# Remodelling a minibinder against an archaeal DUF1893 protein

A loop lysine, its flexible side chain ending in a positive charge, marked the binding site on a DUF1893 domain-containing protein from a Candidatus Bathyarchaeota archaeon. A 66-residue minibinder faced this site with two helices. No experimental measurements were used: structures and binding effects alike were computational predictions.

Target sequence: MSQLIKELERKGLSLLIYREGEAIYSSSEGGVIPLLRAVDLIGLEGLRGSVVADKVIGKAAALLIIYFQASEAHAILISSQAREVFLKRGLKHSYRRETLQILNRDGSDICPFEKLVMDINEPEEAYRRIRAQNSGSRQF

Starting binder: QTALDKYTQRLYHLEQDFTQKYNAEEVLRIVEKILQRMDLLSADDEEAHEKLFDEAVKALKEAAAQ

Folding the sequences together gives this model.
């Protein structure tokens, strides 16, 4: 666990996913988009039972991690709502720091994806809503 | 949300930006020292946290210029 977070830090990563002792996905991009890409690239079967290290886990990321049936999630920073998701779902997790809400980059407002899932508690619904919002933006 | 929470999150974004371009271990060390100092301030002291954040920006830019 702390070794996975330390590897994430040394490599400048924001997301690092292991399964059965091997890294299967990594990204230096923050937020929930890399988690969506992991689902697209690896698939739900490949992600099942994985161990996720993520620099910042808000409620949106937490619901996605539950959606693809990870076995563990480890964060540097976790939001209170994300921690509640993991506790209610019985997911093994750790974190270095907790914050009330995940904010946007300049700290001026709540992160848009956190607003999107504020009243969503079902992982599949969160996945559909996050994916729908992401596909409304052009990707390169 | 406190000033500590806001500036801690902004600092993690700054950290991520710099680790993409520069030595990650030095970036992490600089940010960790700033975080430790932020933890010693009153959580709601906006001006003090902003000053520490600005120090982090300056320190990272100076490290990157060498």
């Amino acid at each position: 666990m702390s070794q996975l977070i330390k590897e994430l830090e040394r490599k400048g990563l924001s997301l690092l996913i292991y399964r059965e002792g091997e890294a299967i996905y990594s990204s230096s991009e923050g937020g929930v988009i890399p988690l969506l890409r992991a689902v697209d690239l690896i698939g739900l079967e490949g992600l099942r039972g994985s161990v996720v290290a993520d620099k910042v886990i808000g409620k949106a990321a937490a619901l996605l991690i539950i959606y693809f049936q990870a076995s563990e999630a480890h964060a540097i920073l976790i939001s209170s709502q994300a921690r509640e998701v993991f506790l209610k779902r019985g997911l093994k997790h750790s974190y270095r720091r907790e914050t009330l809400q995940i904010l946007n980059r300049d700290g001026s407002d709540i992160c848009p994806f956190e607003k999107l899932v504020m009243d969503i508690n079902e992982p599949e619904e969160a996945y559909r809503r996050i994916r729908a919002q992401n596909s409304g933006s052009r990707q390169f | 949300q406190t000033a500590l929470d806001k500036y801690t999150q902004r600092l993690y974004h700054l950290e991520q930006d710099f680790t993409q371009k520069y030595n990650a271990e030095e970036v992490l060390r600089i940010v960790e020292k700033i975080l430790q100092r932020m933890d010693l301030l009153s959580a709601d002291d906006e001006e003090a946290h902003e000053k520490l954040f600005d120090e982090a920006v300056k320190a990272l830019k100076e490290a990157a210029a060498q």

Each trial was compared with the baseline, the best design up to that point. Residues belong to the binder unless assigned to the target.

## Trial 1

For glutamate in place of Ala24, isoleucine in place of Glu25 and methionine in place of Leu35, the prediction was much weaker binding. In the second helix, Ala24 had grazed target Glu9 and Arg10, Glu25 had lacked a steady partner, and Leu35 had rested against target Arg97. The variant could not be placed reliably, leaving the cause open.

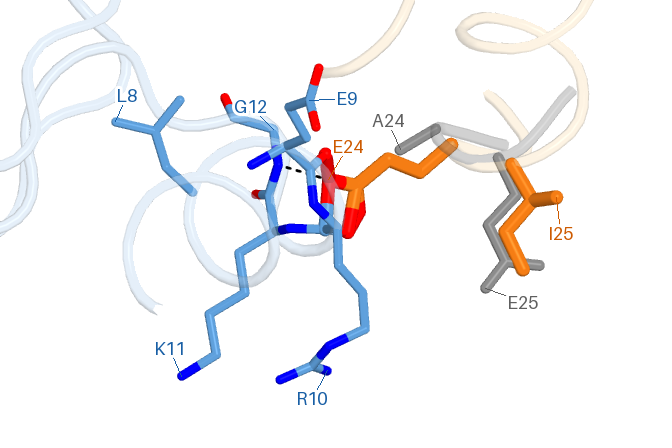
Glu24 and Ile25 near target Glu9 and Arg10, with old side chains gray, new ones orange and target residues blue. The close-ups each come from a single predicted structure, whose polar contacts are dashed; only those that persist from model to model count as bonds in the text.

## Trial 2

Phenylalanine in place of Gln1, leucine in place of Gln16 and glutamate in place of Leu35 were expected to weaken binding greatly. Phe1 still touched target Leu103 but lost hydrogen bonds to target Thr99 and Gln101. Leu16, in the first helix, gave up those to target Gly12, Ser28 and Lys55. A new salt bridge between Glu35 and target Arg97 apparently could not compensate.

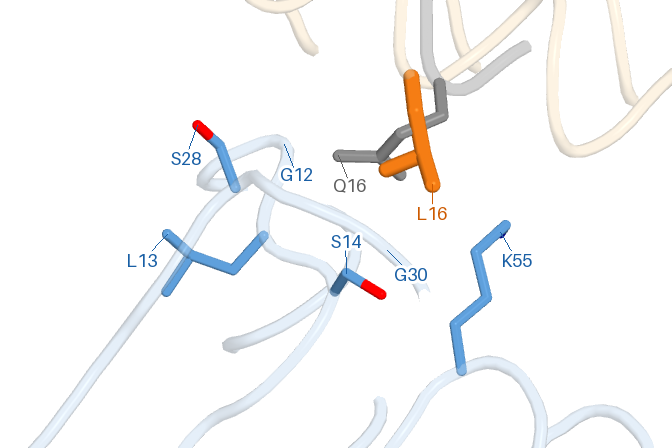
Leucine in place of Gln16, near target Gly12, Ser28 and Lys55.

## Trial 3

With glutamate in place of Asp5, valine in place of Thr8 and glutamine in place of Glu15, the model indicated improved binding. Where Asp5 had barely reached, the longer Glu5 lay against target Thr99 and hydrogen-bonded to the backbone of target Leu100, a plausible source of the gain. Val8 remained peripheral, and Gln15 exchanged a salt bridge to target Lys55 for a hydrogen bond. These first-helix edits entered the baseline together.

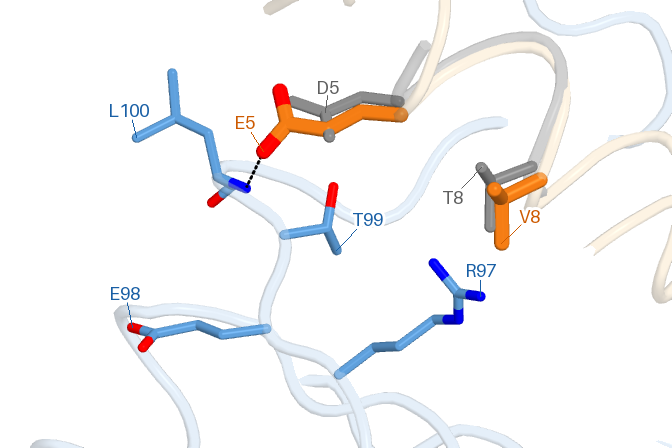
Glu5 and Val8 beside target Arg97, Thr99 and Leu100.

## Trial 4

Glutamine in place of Arg10, phenylalanine in place of Tyr12 and methionine in place of Gln15 drew a prediction of far poorer binding. Arg10 had lain against target Asp106, Tyr12 against target Lys55, Ile76 and Leu77. Methionine could not be expected to reproduce Gln15's hydrogen bond to that lysine, but no dependable pose emerged to test this.

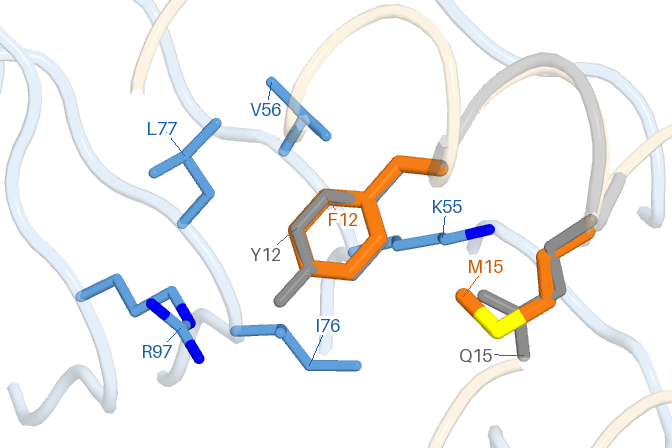
Phe12 and Met15 overlaid on the baseline pose, near target Lys55, Ile76 and Leu77.

## Trial 5

Asparagine in place of Arg10, alanine in place of Asp17 and glutamine in place of Ala24 were expected to reduce binding sharply. The variant's position was uncertain. It lacked both the positive charge beside target Asp106 and the carboxylate that had paired with target Arg105, so lost charge complementarity was one possible cause.

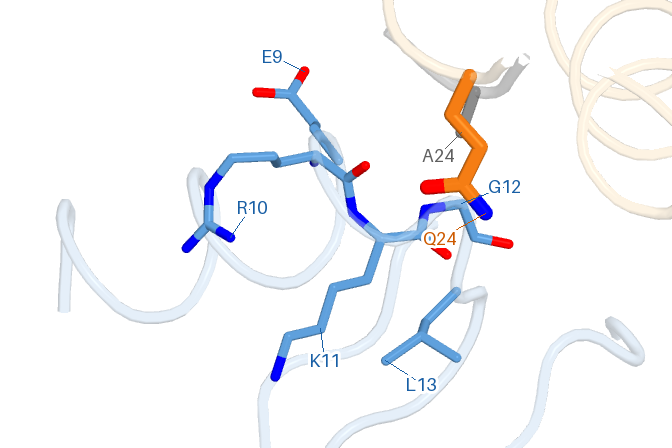
Gln24 overlaid on the baseline pose, beside target Glu9 through Leu13.

## Trial 6

For threonine in place of Glu5, phenylalanine in place of Gln9 and glutamine in place of Ala24, the model returned severely impaired binding and no trustworthy pose. Gln9 had nestled against target Leu77 and Leu103 while hydrogen-bonding to target Thr99 and the backbone of target Gln101 and Leu103. A phenyl ring could offer packing but none of that polar bonding.

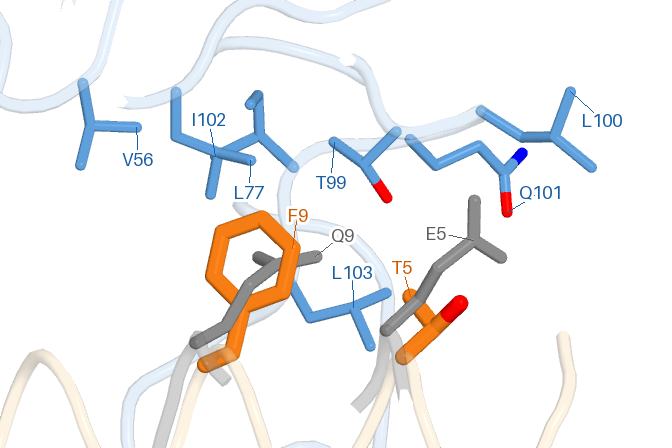
Phe9 and Thr5 near target Leu77, Thr99 and Leu103.

## Trial 7

With asparagine in place of both Gln1 and Thr19, and lysine in place of Gln20, predicted binding was essentially unchanged. Asn1 preserved the hydrogen bonds to target Thr99 and Gln101, and Asn19 still touched target Gly12. Lys20 traded hydrogen bonds to target Ser28 for a salt bridge with target Glu29, perhaps offsetting the hydrogen bonds that Gln16 lost. The baseline stood.

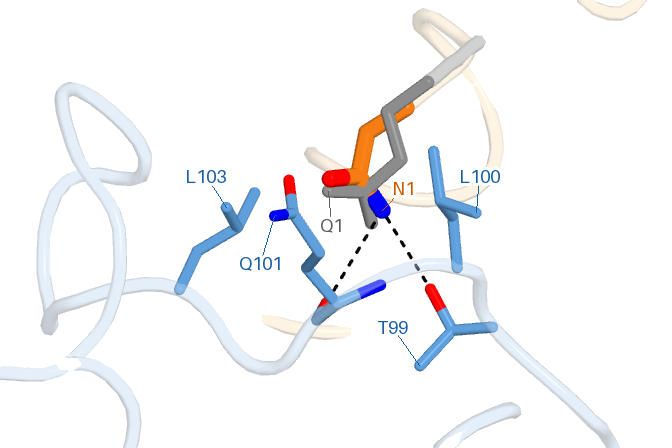
Asparagine in place of Gln1, beside target Thr99, Gln101 and Leu103.

## Trial 8

Tyrosine in place of Glu5, glutamate in place of Asp17, methionine in place of Leu28 and serine in place of Asp39 were expected to weaken binding substantially. Leu28 had touched target Glu9, and Asp39 had formed a salt bridge with target Arg97. Losing that bridge or crowding position 5 might have mattered, although no reliable placement was found.

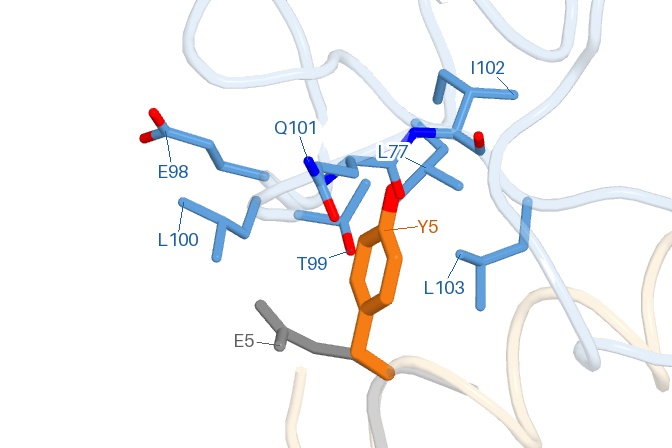
Tyr5 overlaid on the baseline pose, near target Thr99 and Leu100.

## Trial 9

Modelling arginine in place of Gln9, asparagine in place of Gln20, proline in place of Ala24 and aspartate in place of Glu25 gave heavily impaired binding, without a credible pose. Arginine may have fitted poorly into Gln9's hydrogen-bond network, and proline may have strained the second helix. The shorter Asn20 and Asp25 also risked contacts with target Ser28 and Arg10, respectively.

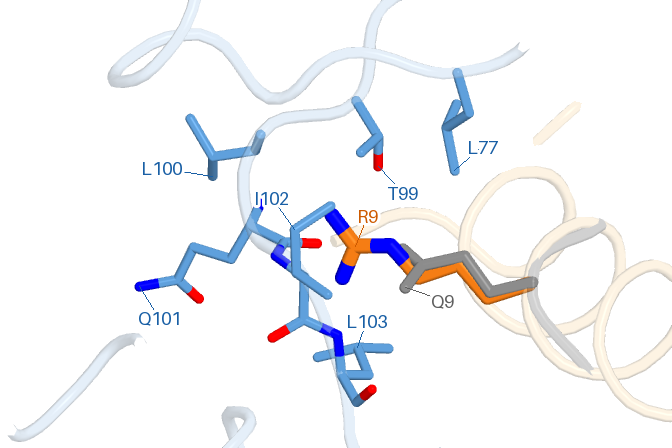
Arg9 overlaid on the baseline pose, near target Thr99, Gln101 and Leu103.

## Trial 10

For tyrosine in place of Lys6, alanine in place of Val8 and glutamine in place of Ala24, the prediction was much reduced binding. Lys6 had lain along target Leu103 and Gly107, whereas Val8 had only brushed target Arg97. With the complex unresolved, the contacts offered no explanation, though Gln24 had now recurred in several poor variants.

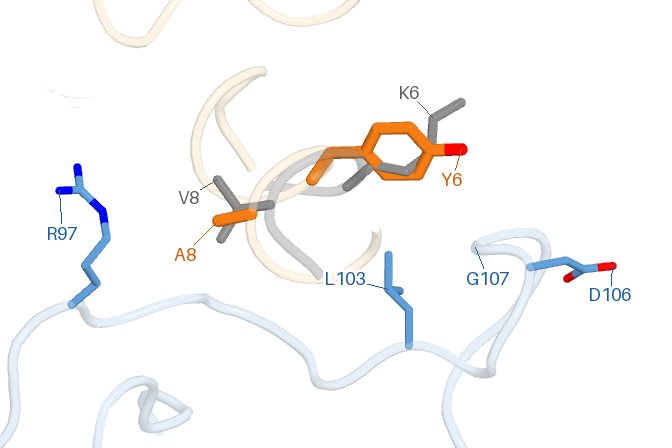
Tyr6 and Ala8 near target Arg97, Leu103 and Gly107.

## Trial 11

Asparagine in place of Gln1, Gln16 and Thr19, with lysine in place of Gln20, was expected to leave binding about as it was. Asn16, the only difference from trial 7, hydrogen-bonded to target Lys55 but missed the backbone of target Gly12 and Ser28. Lys20 formed no salt bridge this time, suggesting that this pairing was dispensable. The edits were not retained.

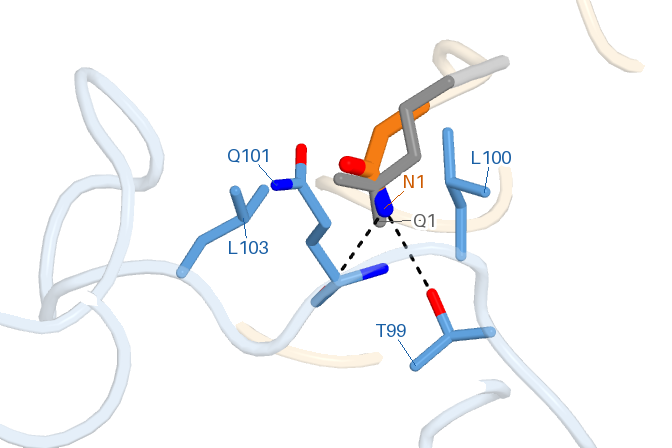
Asparagine in place of Gln1, near target Thr99 through Gln101 and Leu103.

## Trial 12

With leucine in place of Arg10, asparagine in place of Gln16, tyrosine in place of Glu25 and serine in place of Asp39, the model indicated far weaker binding and an uncertain pose. Asn16 had been tolerated in trial 11. Suspicion therefore fell on the other edits, which removed charges facing target Asp106, Arg10 and Arg97.

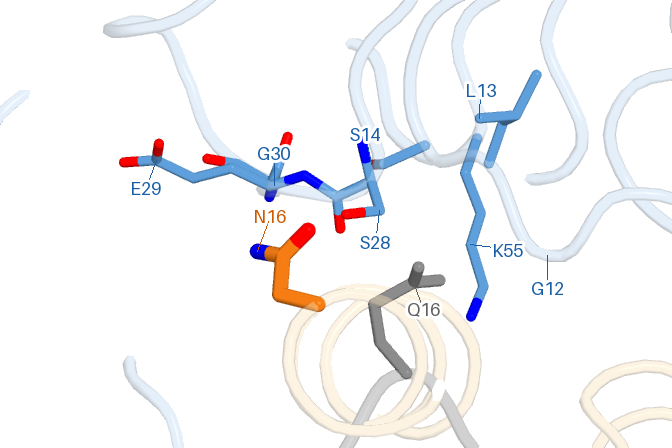
Asn16 overlaid on the baseline pose, near target Gly12, Ser28 and Lys55.

## Trial 13

Methionine in place of Arg10, serine in place of Leu35 and glutamate in place of Asp39 brought a steep predicted fall in binding. No convincing complex formed. Methionine offered length without charge beside target Asp106, while Glu39 kept the charge suited to target Arg97 but altered its reach. Leu35 had been only marginally in contact.

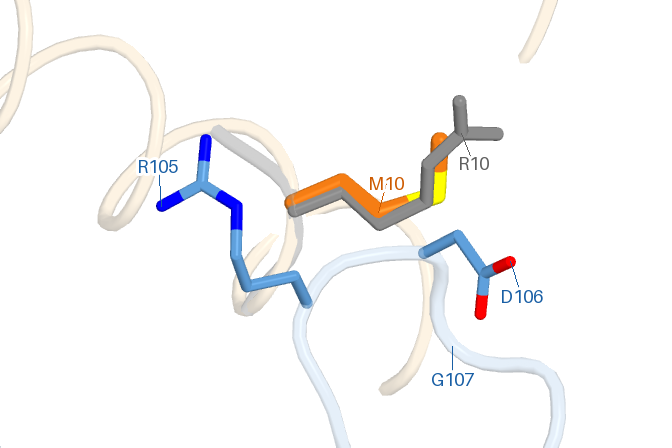
Met10 overlaid on the baseline pose, beside target Arg105, Asp106 and Gly107.

## Trial 14

Asparagine in place of Gln1, glycine in place of Gln20 and threonine in place of Asp39 were expected to weaken binding greatly. Asn1 again kept its hydrogen bonds. Gly20, however, lost touch with target Ser28, and Thr39 merely grazed target Arg97, with no salt bridge. These losses, or glycine's tendency to loosen helices, were the likelier causes.

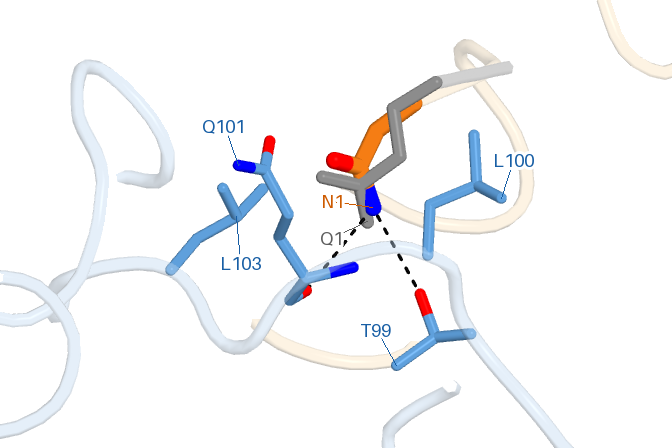
Asparagine in place of Gln1, with target Thr99, Leu100, Gln101 and Leu103.

## Trial 15

For methionine in place of Gln15, glycine in place of Ala24 and leucine in place of Glu32, the model returned strongly impaired binding and no settled pose. Leu32 removed a like charge near target Glu9. Any relief may have been outweighed by losing the polar partner of target Lys55 or destabilizing the second helix.

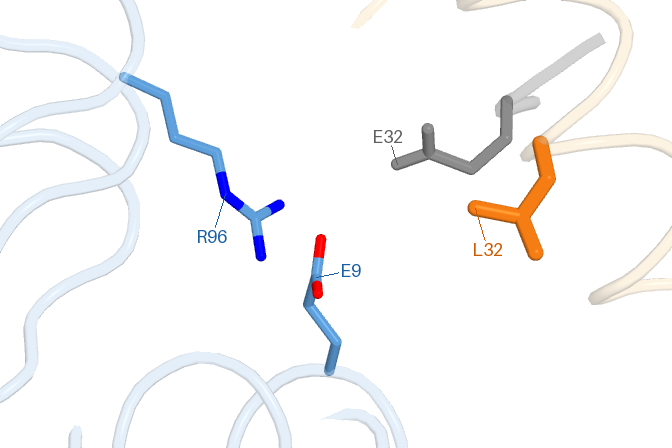
Leu32 overlaid on the baseline pose, near target Glu9 and Arg96.

## Trial 16

With aspartate in place of Glu5, alanine in place of Arg10, leucine in place of His13 and arginine in place of Leu35, predicted binding was far worse. The pose was unreliable. Asp5 and Ala10 shortened side chains that had reached target Leu100 and Asp106, Leu13 removed the ring against target Arg105, and Arg35 might have repelled target Arg97.

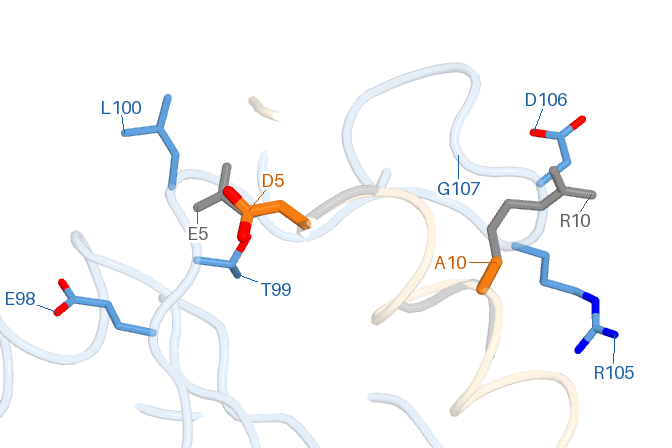
Asp5 and Ala10 overlaid on the baseline pose, near target Leu100 and Asp106.

## Trial 17

Phenylalanine in place of both Tyr12 and His13, asparagine in place of Thr19 and alanine in place of Leu40 were expected to improve binding. Phe12 stayed against target Lys55, Ile76 and Leu77, although the backbone hydrogen bond to the lysine disappeared. Phe13 extended its packing from target Arg105 to Asn104, possibly contributing to the gain. Asn19 still touched target Gly12, and position 40 remained without steady contact.

Meanwhile, Glu5 gained a hydrogen bond to target Thr99, and Gln16 switched partners to target Ser14 and Gly30. All four edits were kept. Phe12's presence here suggested that its companions had caused the decline in trial 4.

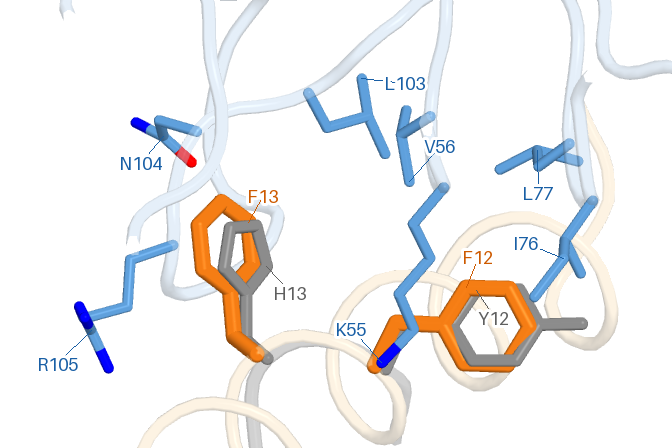
Phe12 and Phe13 near target Lys55, Ile76, Leu77, Asn104 and Arg105.

## What the target asked of a binder

The best design combined the edits of trials 3 and 17. It had a confidently modelled interface and better predicted binding than the start.

Final binder: QTALEKYVQRLFFLQQDFNQKYNAEEVLRIVEKILQRMDALSADDEEAHEKLFDEAVKALKEAAAQ

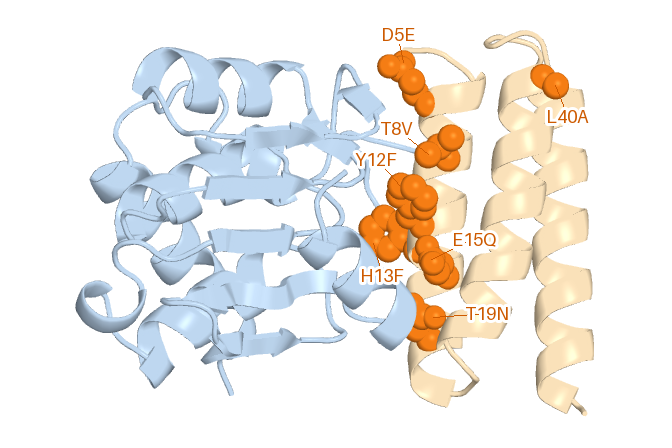
The final complex, with the target pale blue, the binder pale orange and side chains differing from the start as orange spheres.

The predictions favored a first helix that hydrogen-bonded to target residues 99–103 through an amide at position 1, glutamate at 5 and glutamine at 9. They favored aromatic rings at 12, against target Ile76 and Leu77, and at 13, against target Arg105. Polar side chains suited 15 and 16, around target Lys55 and Ser14. Complementary charges completed the interface: Arg10 by target Asp106, and Asp17 and Asp39 opposite target Arg105 and Arg97.

The predictions argued against hydrophobic replacements at 1, 9, 15 and 16, and every variant altering Arg10, Ala24, Leu35 or Asp39 fared much worse. Because edits always came in groups, these preferences remained inferences rather than isolated effects.